# Designing a minibinder for CheW

The target is the chemotaxis protein CheW from Comamonas.

Target sequence: MAERETLKDVQLRLLARLQAASAENVAVASWLAVECADLRLLLPLTQAGEIFSWSGTQPVPHARPWFLGVANLRGVLAGVIDLAMLLGAPVQARSEQALSECALVTMGAALEVNAALLIDRFAGLRGAQDFVATQPPAPDALPCMRAVQINARDEHWQILDLQTLAQDAAFLNIGA

Starting binder: LIELFKSLFKIVNKDDPDDAYSEYKIYRKLKRKLEKEAEKEGLSEEEVEILASLVLAFKKNYGKDLTEEEIEELVEELLQ

The two are predicted to dock like this:
Amino acid sequence: MAERETLKDVQLRLLARLQAASAENVAVASWLAVECADLRLLLPLTQAGEIFSWSGTQPVPHARPWFLGVANLRGVLAGVIDLAMLLGAPVQARSEQALSECALVTMGAALEVNAALLIDRFAGLRGAQDFVATQPPAPDALPCMRAVQINARDEHWQILDLQTLAQDAAFLNIGA
Amino acid sequence: LIELFKSLFKIVNKDDPDDAYSEYKIYRKLKRKLEKEAEKEGLSEEEVEILASLVLAFKKNYGKDLTEEEIEELVEELLQ
């Protein structure tokens, strides 16, 4: 009880120092913002895992097109997923040079799948303070597609639920 | 607890959050350190994420490396 009150006090003191030094309200980050092809995606920080530079994959014959193969990521074998293709974005050819500029974000350990998501660009950490509006998912959105966050520049950022993705039967046919 | 927070501020001194890739990489380093200490220090998953986010935000706002003396003073202030 006393130790948990101490930790809350530390959190409040850190937040107070940030608020005093910042012109705007500071809130805890909730999402990792990434771009996959033209998709602007928000990955929950509770569900996103480790980051790795692209180092190629061991291909798997006859795999689904969005399954790029298997990679050894710091001793863990993971299936590498072209997230844009999986989500139905227009196909963009990625040369080996373009792939060399990509990164991987693993799905978090609590999701219990050994999968890594191909990320074209990182856009940073985001919290509630970075957005001015929220829209529900589109009527035809995939089950993993949650609310859309809209920032002051009218950019639409799609929240993905990686837990729902990890439990999807079509997705599970890639790592088993 | 004191040594945990000193180590968090040392992590943000070693790697600057200069771009989005580096920012997330540092966040993961902070989160890993907090997760290793979570059961010992009684940290919930939510507290781990809040602390990792706040320490990173502090470094971004502070903008320069903390000396060991500054880290000790900051940690004392936070834990008083």
């Amino acid at each position: 009880m006393a130790e948990r009150e101490t930790l809350k006090d530390v959190q409040l003191r850190l937040l107070a120092r940030l608020q005093a030094a910042s012109a705007e309200n500071v809130a805890v980050a909730s999402w990792l913002a990434v771009e996959c092809a033209d998709l602007r995606l928000l990955l929950p920080l509770t569900q996103a895992g480790e980051i790795f530079s692209w180092s190629g994959t061991q291909p798997v014959p006859h795999a689904r097109p969005w399954f790029l193969g298997v990679a050894n990521l710091r001793g863990v074998l993971a299936g590498v997923i072209d997230l844009a293709m999986l989500l139905g974005a227009p196909v963009q050819a990625r040369s080996e040079q373009a792939l060399s500029e990509c990164a991987l974000v693993t799905m978090g350990a609590a999701l219990e799948v050994n999968a890594a998501l191909l990320i074209d660009r990182f856009a940073g950490l985001r919290g509630a303070q970075d957005f001015v509006a929220t829209q529900p998912p589109a009527p035809d959105a995939l089950p993993c597609m949650r609310a859309v966050q809209i920032n002051a520049r009218d950019e639409h950022w799609q929240i993905l639920d990686l837990q729902t993705l990890a439990q999807d039967a079509a997705f599970l046919n890639i790592g088993a | 607890l004191i040594e945990l927070f000193k180590s968090l501020f040392k992590i943000v001194n070693k790697d600057d959050p200069d771009d989005a890739y580096s920012e997330y990489k540092i966040y993961r380093k902070l989160k890993r350190k907090l997760e290793k200490e979570a059961e010992k220090e009684g940290l919930s998953e939510e507290e781990v994420e809040i602390l990792a986010s706040l320490v990173l935000a502090f470094k971004k706002n502070y903008g320069k490396d903390l000396t060991e003396e500054e880290i000790e003073e900051l940690v004392e202030e936070l834990l008083q």

All structures and binding outcomes here are computed predictions, with no affinity measurements behind them.

## Glu23 to Leu, Tyr27 to Asp, Lys31 to Glu

Imagine these three mutations in helix 2 of the starting binder, the initial working design. How would affinity compare?

Result: Predicted affinity is far lower. Originally, Glu23 and Lys31 hydrogen-bond to the target's backbone at Leu125 and Leu45 respectively, while Tyr27 lies against both leucines. Aspartate probably suits this oily patch poorly, but the variant has no reliable pose to check.

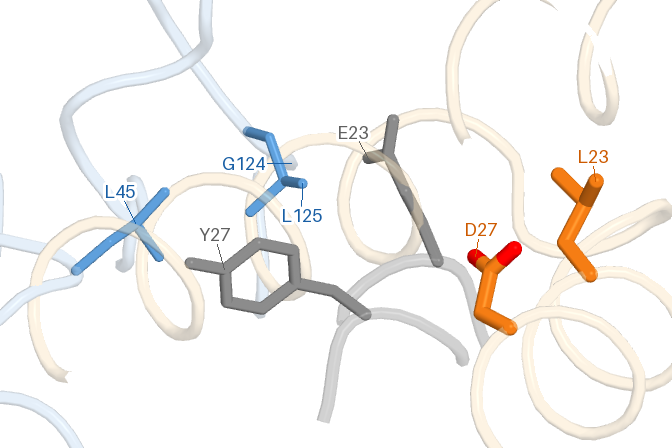
Glu23 to Leu and Tyr27 to Asp on the earlier pose near target Leu45 and Leu125, with old side chains gray, new ones orange and target residues blue. Each close-up shows one of several predicted models, with close polar atoms joined by dashes; the discussion ignores those that don't recur across predictions.

## Ser53 to Asn, Glu77 to Val, Leu78 to Thr

What do these mutations do to the strength of the complex?

Result: Nothing notable is predicted. In helix 3, Asn53 preserves serine's hydrogen bond to the target's Ala29 backbone. In helix 4, Val77 loses the salt bridge to target Arg17, and Thr78 only grazes target Val10 and Arg13, where leucine nestled. Both old contacts appear dispensable, and the working design is unchanged.

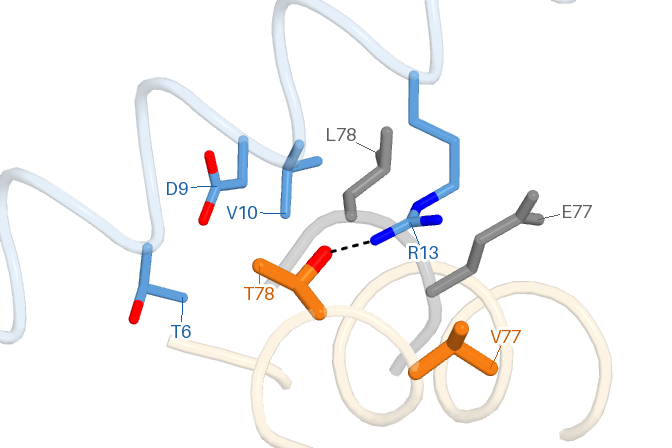
Leu78 to Thr and Glu77 to Val near target Val10 and Arg13.

## Ala20 to Glu, Arg28 to Lys, Arg32 to Leu

How would binding shift if the binder took on these mutations?

Result: It is predicted to weaken greatly. Loop residue Glu20 adds contact with target Gly124, but helix 2 loses both salt bridges to target Glu50. Lys28 also keeps only one of arginine's hydrogen bonds to the target's Ala48 and Gly49 backbone, possibly because lysine cannot spread its donors as widely.

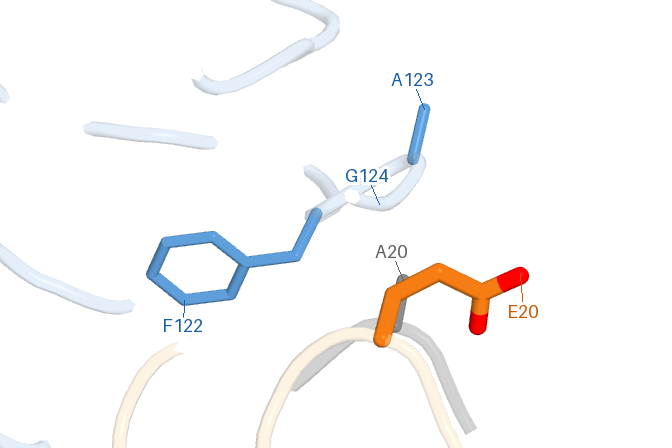
Ala20 to Glu beside target Phe122, Ala123 and Gly124.

## Phe9 to Tyr, Leu51 to Asp, Leu79 to Lys

In which direction do these mutations push binding?

Result: Sharply downward, in the prediction. Asp51 in helix 3 replaces leucine's packing on target Gln11 with a backbone hydrogen bond. Tyr9 loses a faint touch on target Leu14, and Lys79 leaves target Val10. The pose shifts and binder Leu1 and Phe5 also lose contact, suggesting a loosened hydrophobic grip.

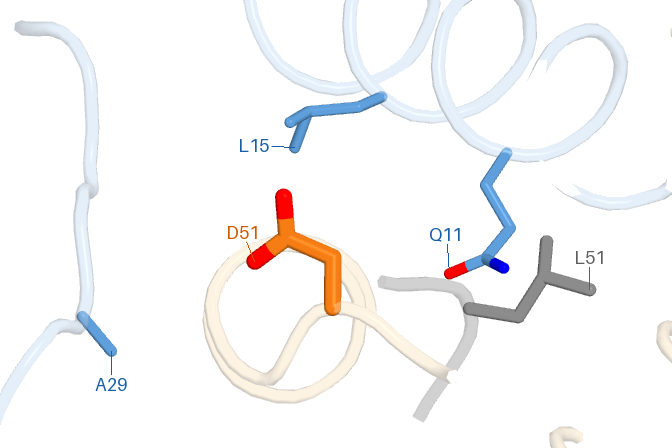
Leu51 to Asp near target Gln11, Leu15 and Ala29.

## Tyr24 to Glu, Leu43 to Val, Glu77 to Tyr

Suppose these mutations were present. Would the design become a poorer binder?

Result: Yes, a much poorer one is predicted. No dependable pose emerges. Previously, loop residue Leu43 touched target Leu7, and Glu77 paired with target Arg17. Tyr24 in helix 2 is the main suspect: its ring covered target Leu32, Leu45 and Ile51, an unfavorable setting for a charge.

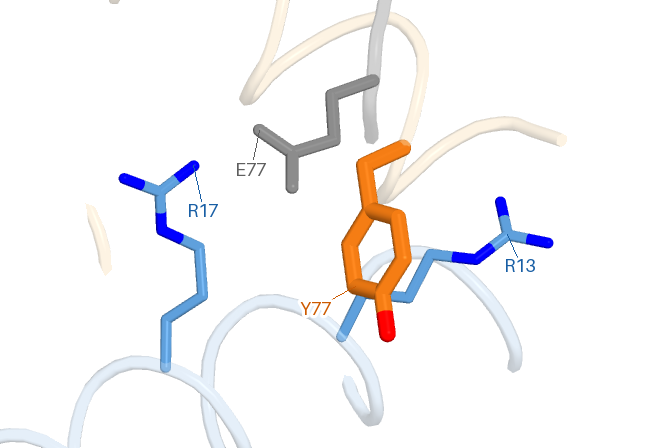
Glu77 to Tyr on the earlier pose near target Arg13 and Arg17.

## Glu23 to Ser, Leu51 to Tyr, Leu78 to Met

Do these mutations sacrifice binding strength?

Result: Yes, a large loss is predicted. The shorter Ser23 lacks glutamate's hydrogen bond to target Leu125, and binder Tyr27 loses that leucine too. Bulky Tyr51 meets target Val10 and Leu14 instead of Gln11, while Met78 gives up target Val10. Either region could be responsible.

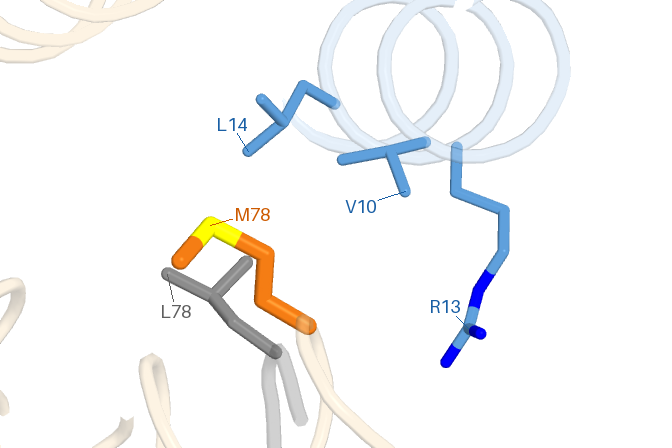
Leu78 to Met beside target Val10, Arg13 and Leu14.

## Phe5 to Leu, Glu49 to Ala, Leu51 to Arg

Imagine a binder differing only by these mutations. How would its affinity compare?

Result: Predicted affinity is comparable. Leu5 in helix 1 still touches target Val10, while Ala49 loses target Thr46. Arg51 keeps leucine's packing on target Gln11 and adds hydrogen bonds to it and the target's Leu7 backbone. A long, flexible chain may fit here better than aspartate or tyrosine. The working design stays.

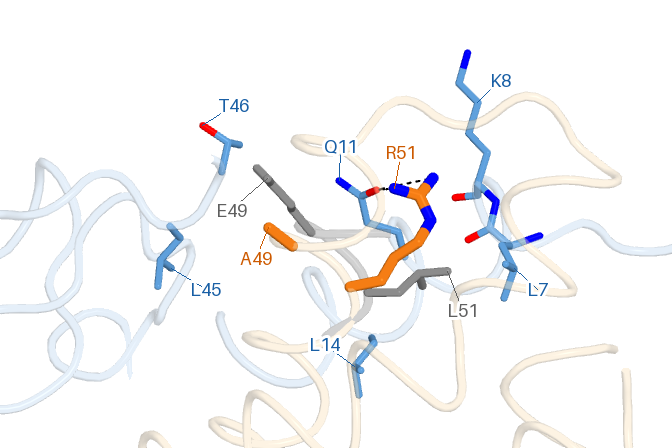
Leu51 to Arg and Glu49 to Ala near target Leu7, Gln11 and Thr46.

## Leu1 to Met, Ile50 to Ala, Ala57 to Lys

What happens to the strength of the complex with these mutations?

Result: It is predicted to strengthen. Met1 still touches target Leu7. In helix 3, the smaller Ala50 keeps target Val28 but loses Gln11. Lys57 retains alanine's contact with target Leu18, adds Val28 and hydrogen-bonds to the Ala27 backbone. Lysine's greasy stem and polar tip plausibly explain the gain, though its effect is not isolated. All three mutations enter the working design.

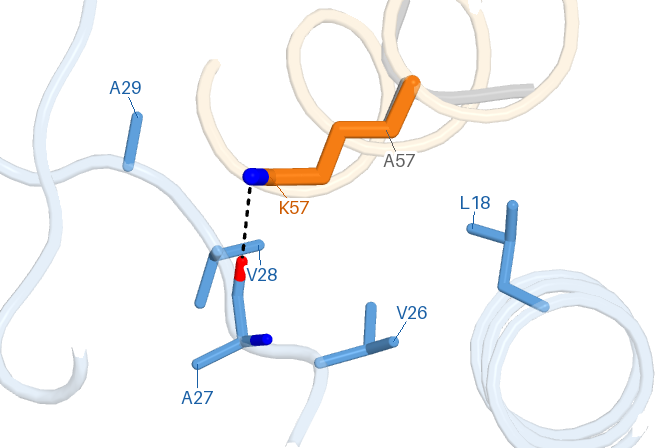
Ala57 to Lys near target Leu18, Ala27 and Val28.

## Tyr27 to Met, Leu43 to Val, Asn61 to Leu

How would binding respond to these mutations?

Result: It is not expected to shift. Met27 keeps target Leu125 but loses Leu45, and the shorter Val43 only brushes target Leu7. Leu61, like asparagine, scarcely reaches target Leu18. Staying hydrophobic may be enough at position 27. None is carried forward.

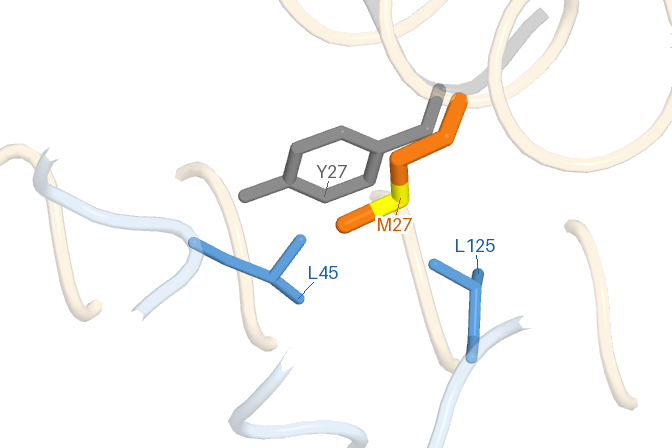
Tyr27 to Met beside target Leu45 and Leu125.

## Leu54 to Thr, Val55 to Met, Leu74 to Gln

Which way do these mutations push binding?

Result: Downward, by prediction. Leu54 in helix 3 spans target Gln11, Leu14, Leu18 and Val28, whereas threonine reaches only Leu14 and Leu15, probably underfilling the site. Met55 gains firmer contact with target Leu14, and Gln74 swaps packing on target Arg17 for a hydrogen bond, but these evidently do not compensate.

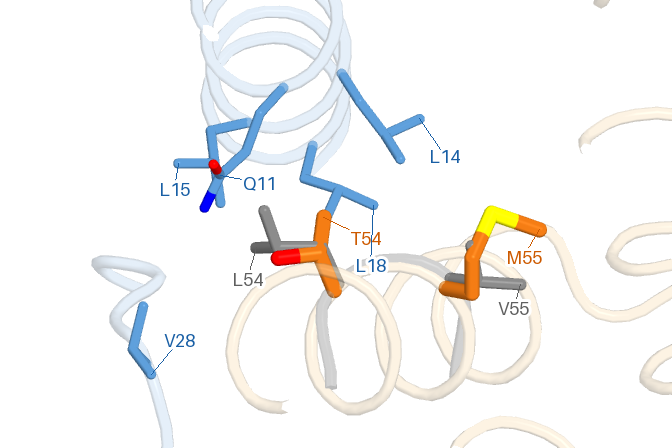
Leu54 to Thr and Val55 to Met near target Leu14, Leu18 and Val28.

## Glu23 to Trp, Glu77 to Asp, Leu78 to Ala

With these mutations present, would the design be a poorer binder?

Result: Yes, far poorer in the prediction. The pose is too uncertain to read. Tryptophan removes Glu23's carboxylate beside target Leu125, and the other mutations shorten side chains facing target Arg13, Leu14 and Arg17. Since positions 77 and 78 tolerated earlier changes, position 23 seems the likelier cause.

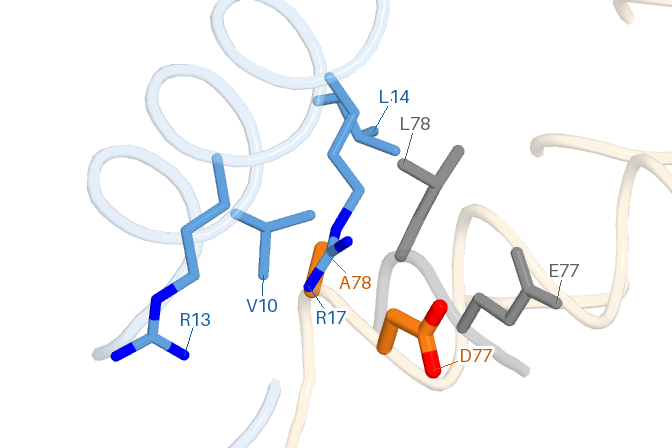
Leu78 to Ala and Glu77 to Asp near target Arg13, Leu14 and Arg17.

## Glu23 to Leu, Lys25 to Tyr, Lys57 to Ala

Is binding strength sacrificed by these mutations?

Result: Yes, heavily, according to the prediction. No trustworthy pose forms. The mutations remove side chains that hydrogen-bonded to target Leu125 and Ala27, and replace Lys25, which rested on target Ile51. The starting binder docked with Ala57, so suspicion falls on helix 2, especially Glu23.

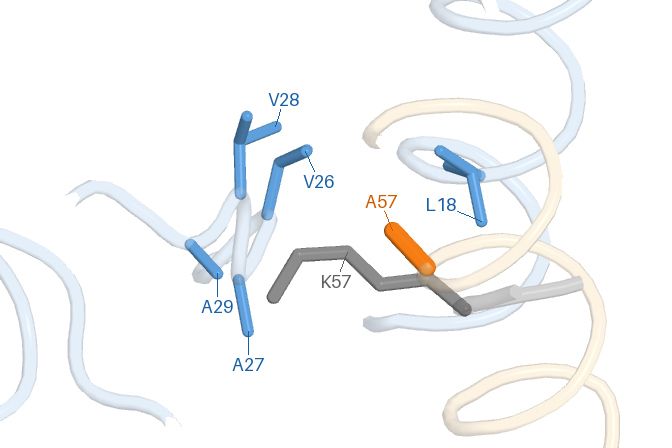
Lys57 to Ala near target Leu18, Ala27 and Val28.

## Phe5 to Met, Arg32 to Leu, Leu43 to Gln

Imagine the working design with these mutations. How would affinity compare?

Result: Predicted affinity is roughly unchanged. Met5 keeps target Val10 but not Leu7, which Gln43 still touches. Both binder salt bridges to target Glu50 disappear, so the earlier drop involving Leu32 more likely came from Lys28 or Glu20. The working design is retained.

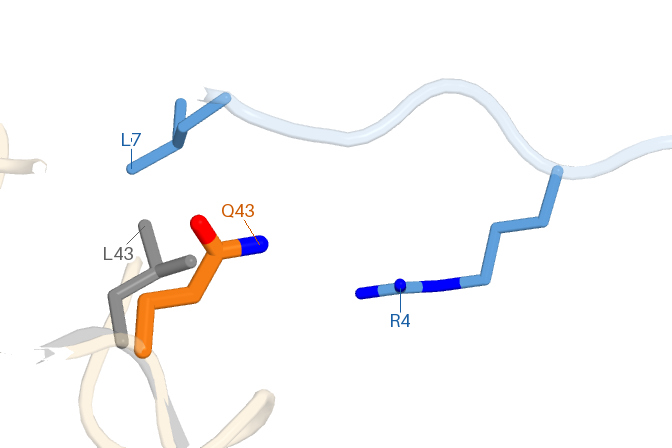
Leu43 to Gln near target Arg4 and Leu7.

## Leu54 to Trp, Val55 to Thr, Gln80 to Met

What do these mutations do to the complex's strength?

Result: They are predicted to weaken it. Trp54 keeps only target Leu18 among leucine's partners, Thr55 loses its light touch on target Leu14, and terminal Met80 leaves target Arg13. The pose shifts, breaking contacts with target Leu7 and Val10. Tryptophan may be too large where threonine was too small.

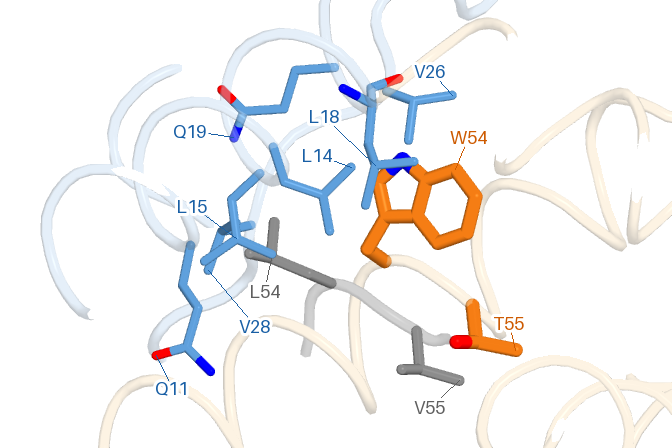
Leu54 to Trp and Val55 to Thr near target Leu14, Leu18 and Val28.

## Arg32 to Asn, Leu43 to Arg, Glu77 to Ala

How would binding change if the binder took on these mutations?

Result: Little change is predicted. Asn32 trades the salt bridge to target Glu50 for a hydrogen bond, Arg43 still lies against target Leu7, and Ala77 gives up its charge pairing with target Arg17. These salt bridges again look optional. The variant is not adopted.

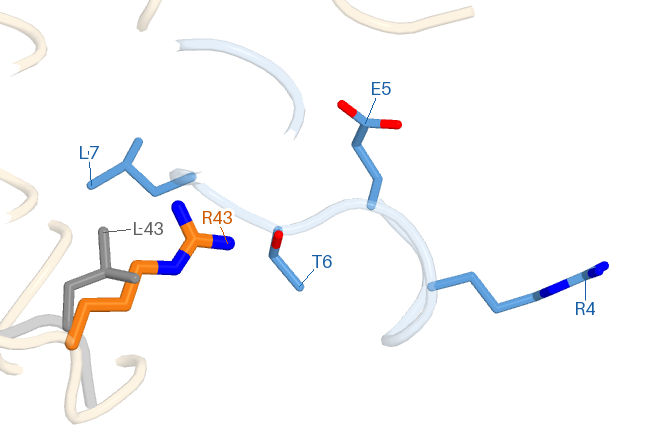
Leu43 to Arg near target Arg4, Thr6 and Leu7.

## Tyr21 to Glu, Lys57 to His, Lys59 to Arg

In which direction do these mutations move binding?

Result: The predicted direction is downward. Loop residue Glu21 puts a charge against target Ile51 and Phe122 and loses tyrosine's contacts with target Ala103 and Ser53. His57 lacks lysine's hydrogen bond to target Ala27 and its packing on Leu18 and Val28. Either could account for the decline, as position 59 makes no stable contact before or after.

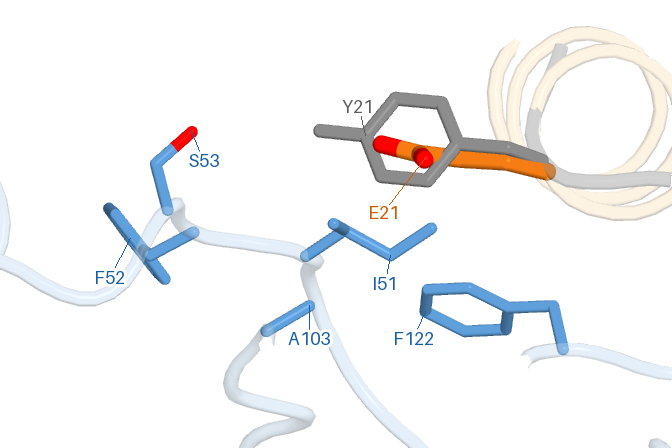
Tyr21 to Glu near target Ile51, Ala103 and Phe122.

## Ile2 to Leu, Ala20 to Pro, Tyr27 to Phe

Suppose the design carried these mutations. Would it bind more poorly?

Result: No, it is predicted to bind better. Position 2 remains off the interface, and Pro20 touches target Phe122 more lightly than alanine did. Phe27 keeps target Leu45 and Leu125, while binder Glu23 moves from target Leu125 to Phe122. The contacts do not explain the gain, though proline may stiffen the loop and phenylalanine may suit the leucines. All three are kept.

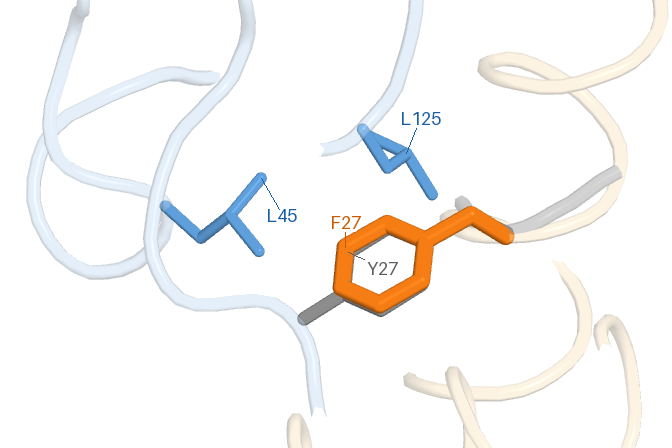
Tyr27 to Phe between target Leu45 and Leu125.

## What the target wants

The best predicted design combines Met1, Leu2, Pro20, Phe27, Ala50 and Lys57.

Final binder: MLELFKSLFKIVNKDDPDDPYSEYKIFRKLKRKLEKEAEKEGLSEEEVEALASLVLKFKKNYGKDLTEEEIEELVEELLQ

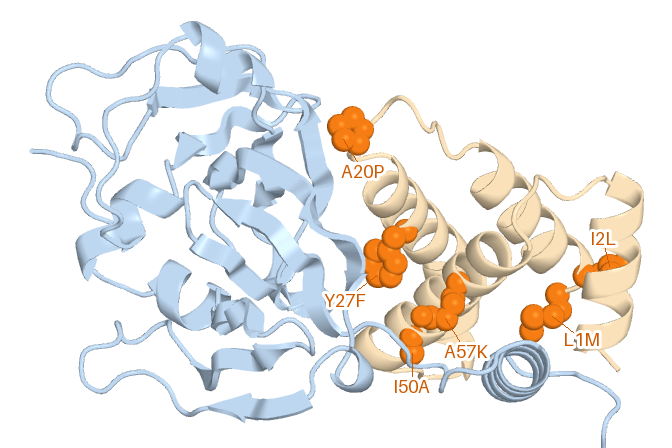
The final complex, with the target pale blue, the binder pale orange and changed side chains as orange spheres.

Because mutations came in threes, these preferences are inferences. On the target's Leu45, Ile51, Phe122 and Leu125 surface, the predictions favor aromatic binder residues at 21 and 24 and a hydrophobic one at 27. They favor Arg28 for backbone hydrogen bonding, and keeping Glu23: every variant replacing it fares far worse, although its original hydrogen bond is absent from the best design.

Against target Leu14, Leu18 and Val28, the predictions favor a medium-sized hydrophobic residue at binder position 54, as leucine provides, and a long lysine at 57 reaching the target's Ala27 backbone. Binder positions 5, 32, 43 and 77 appear forgiving. The predictions argue against acidic residues at 21, 24, 27 and 51, and against bulky rings at 51 and 54.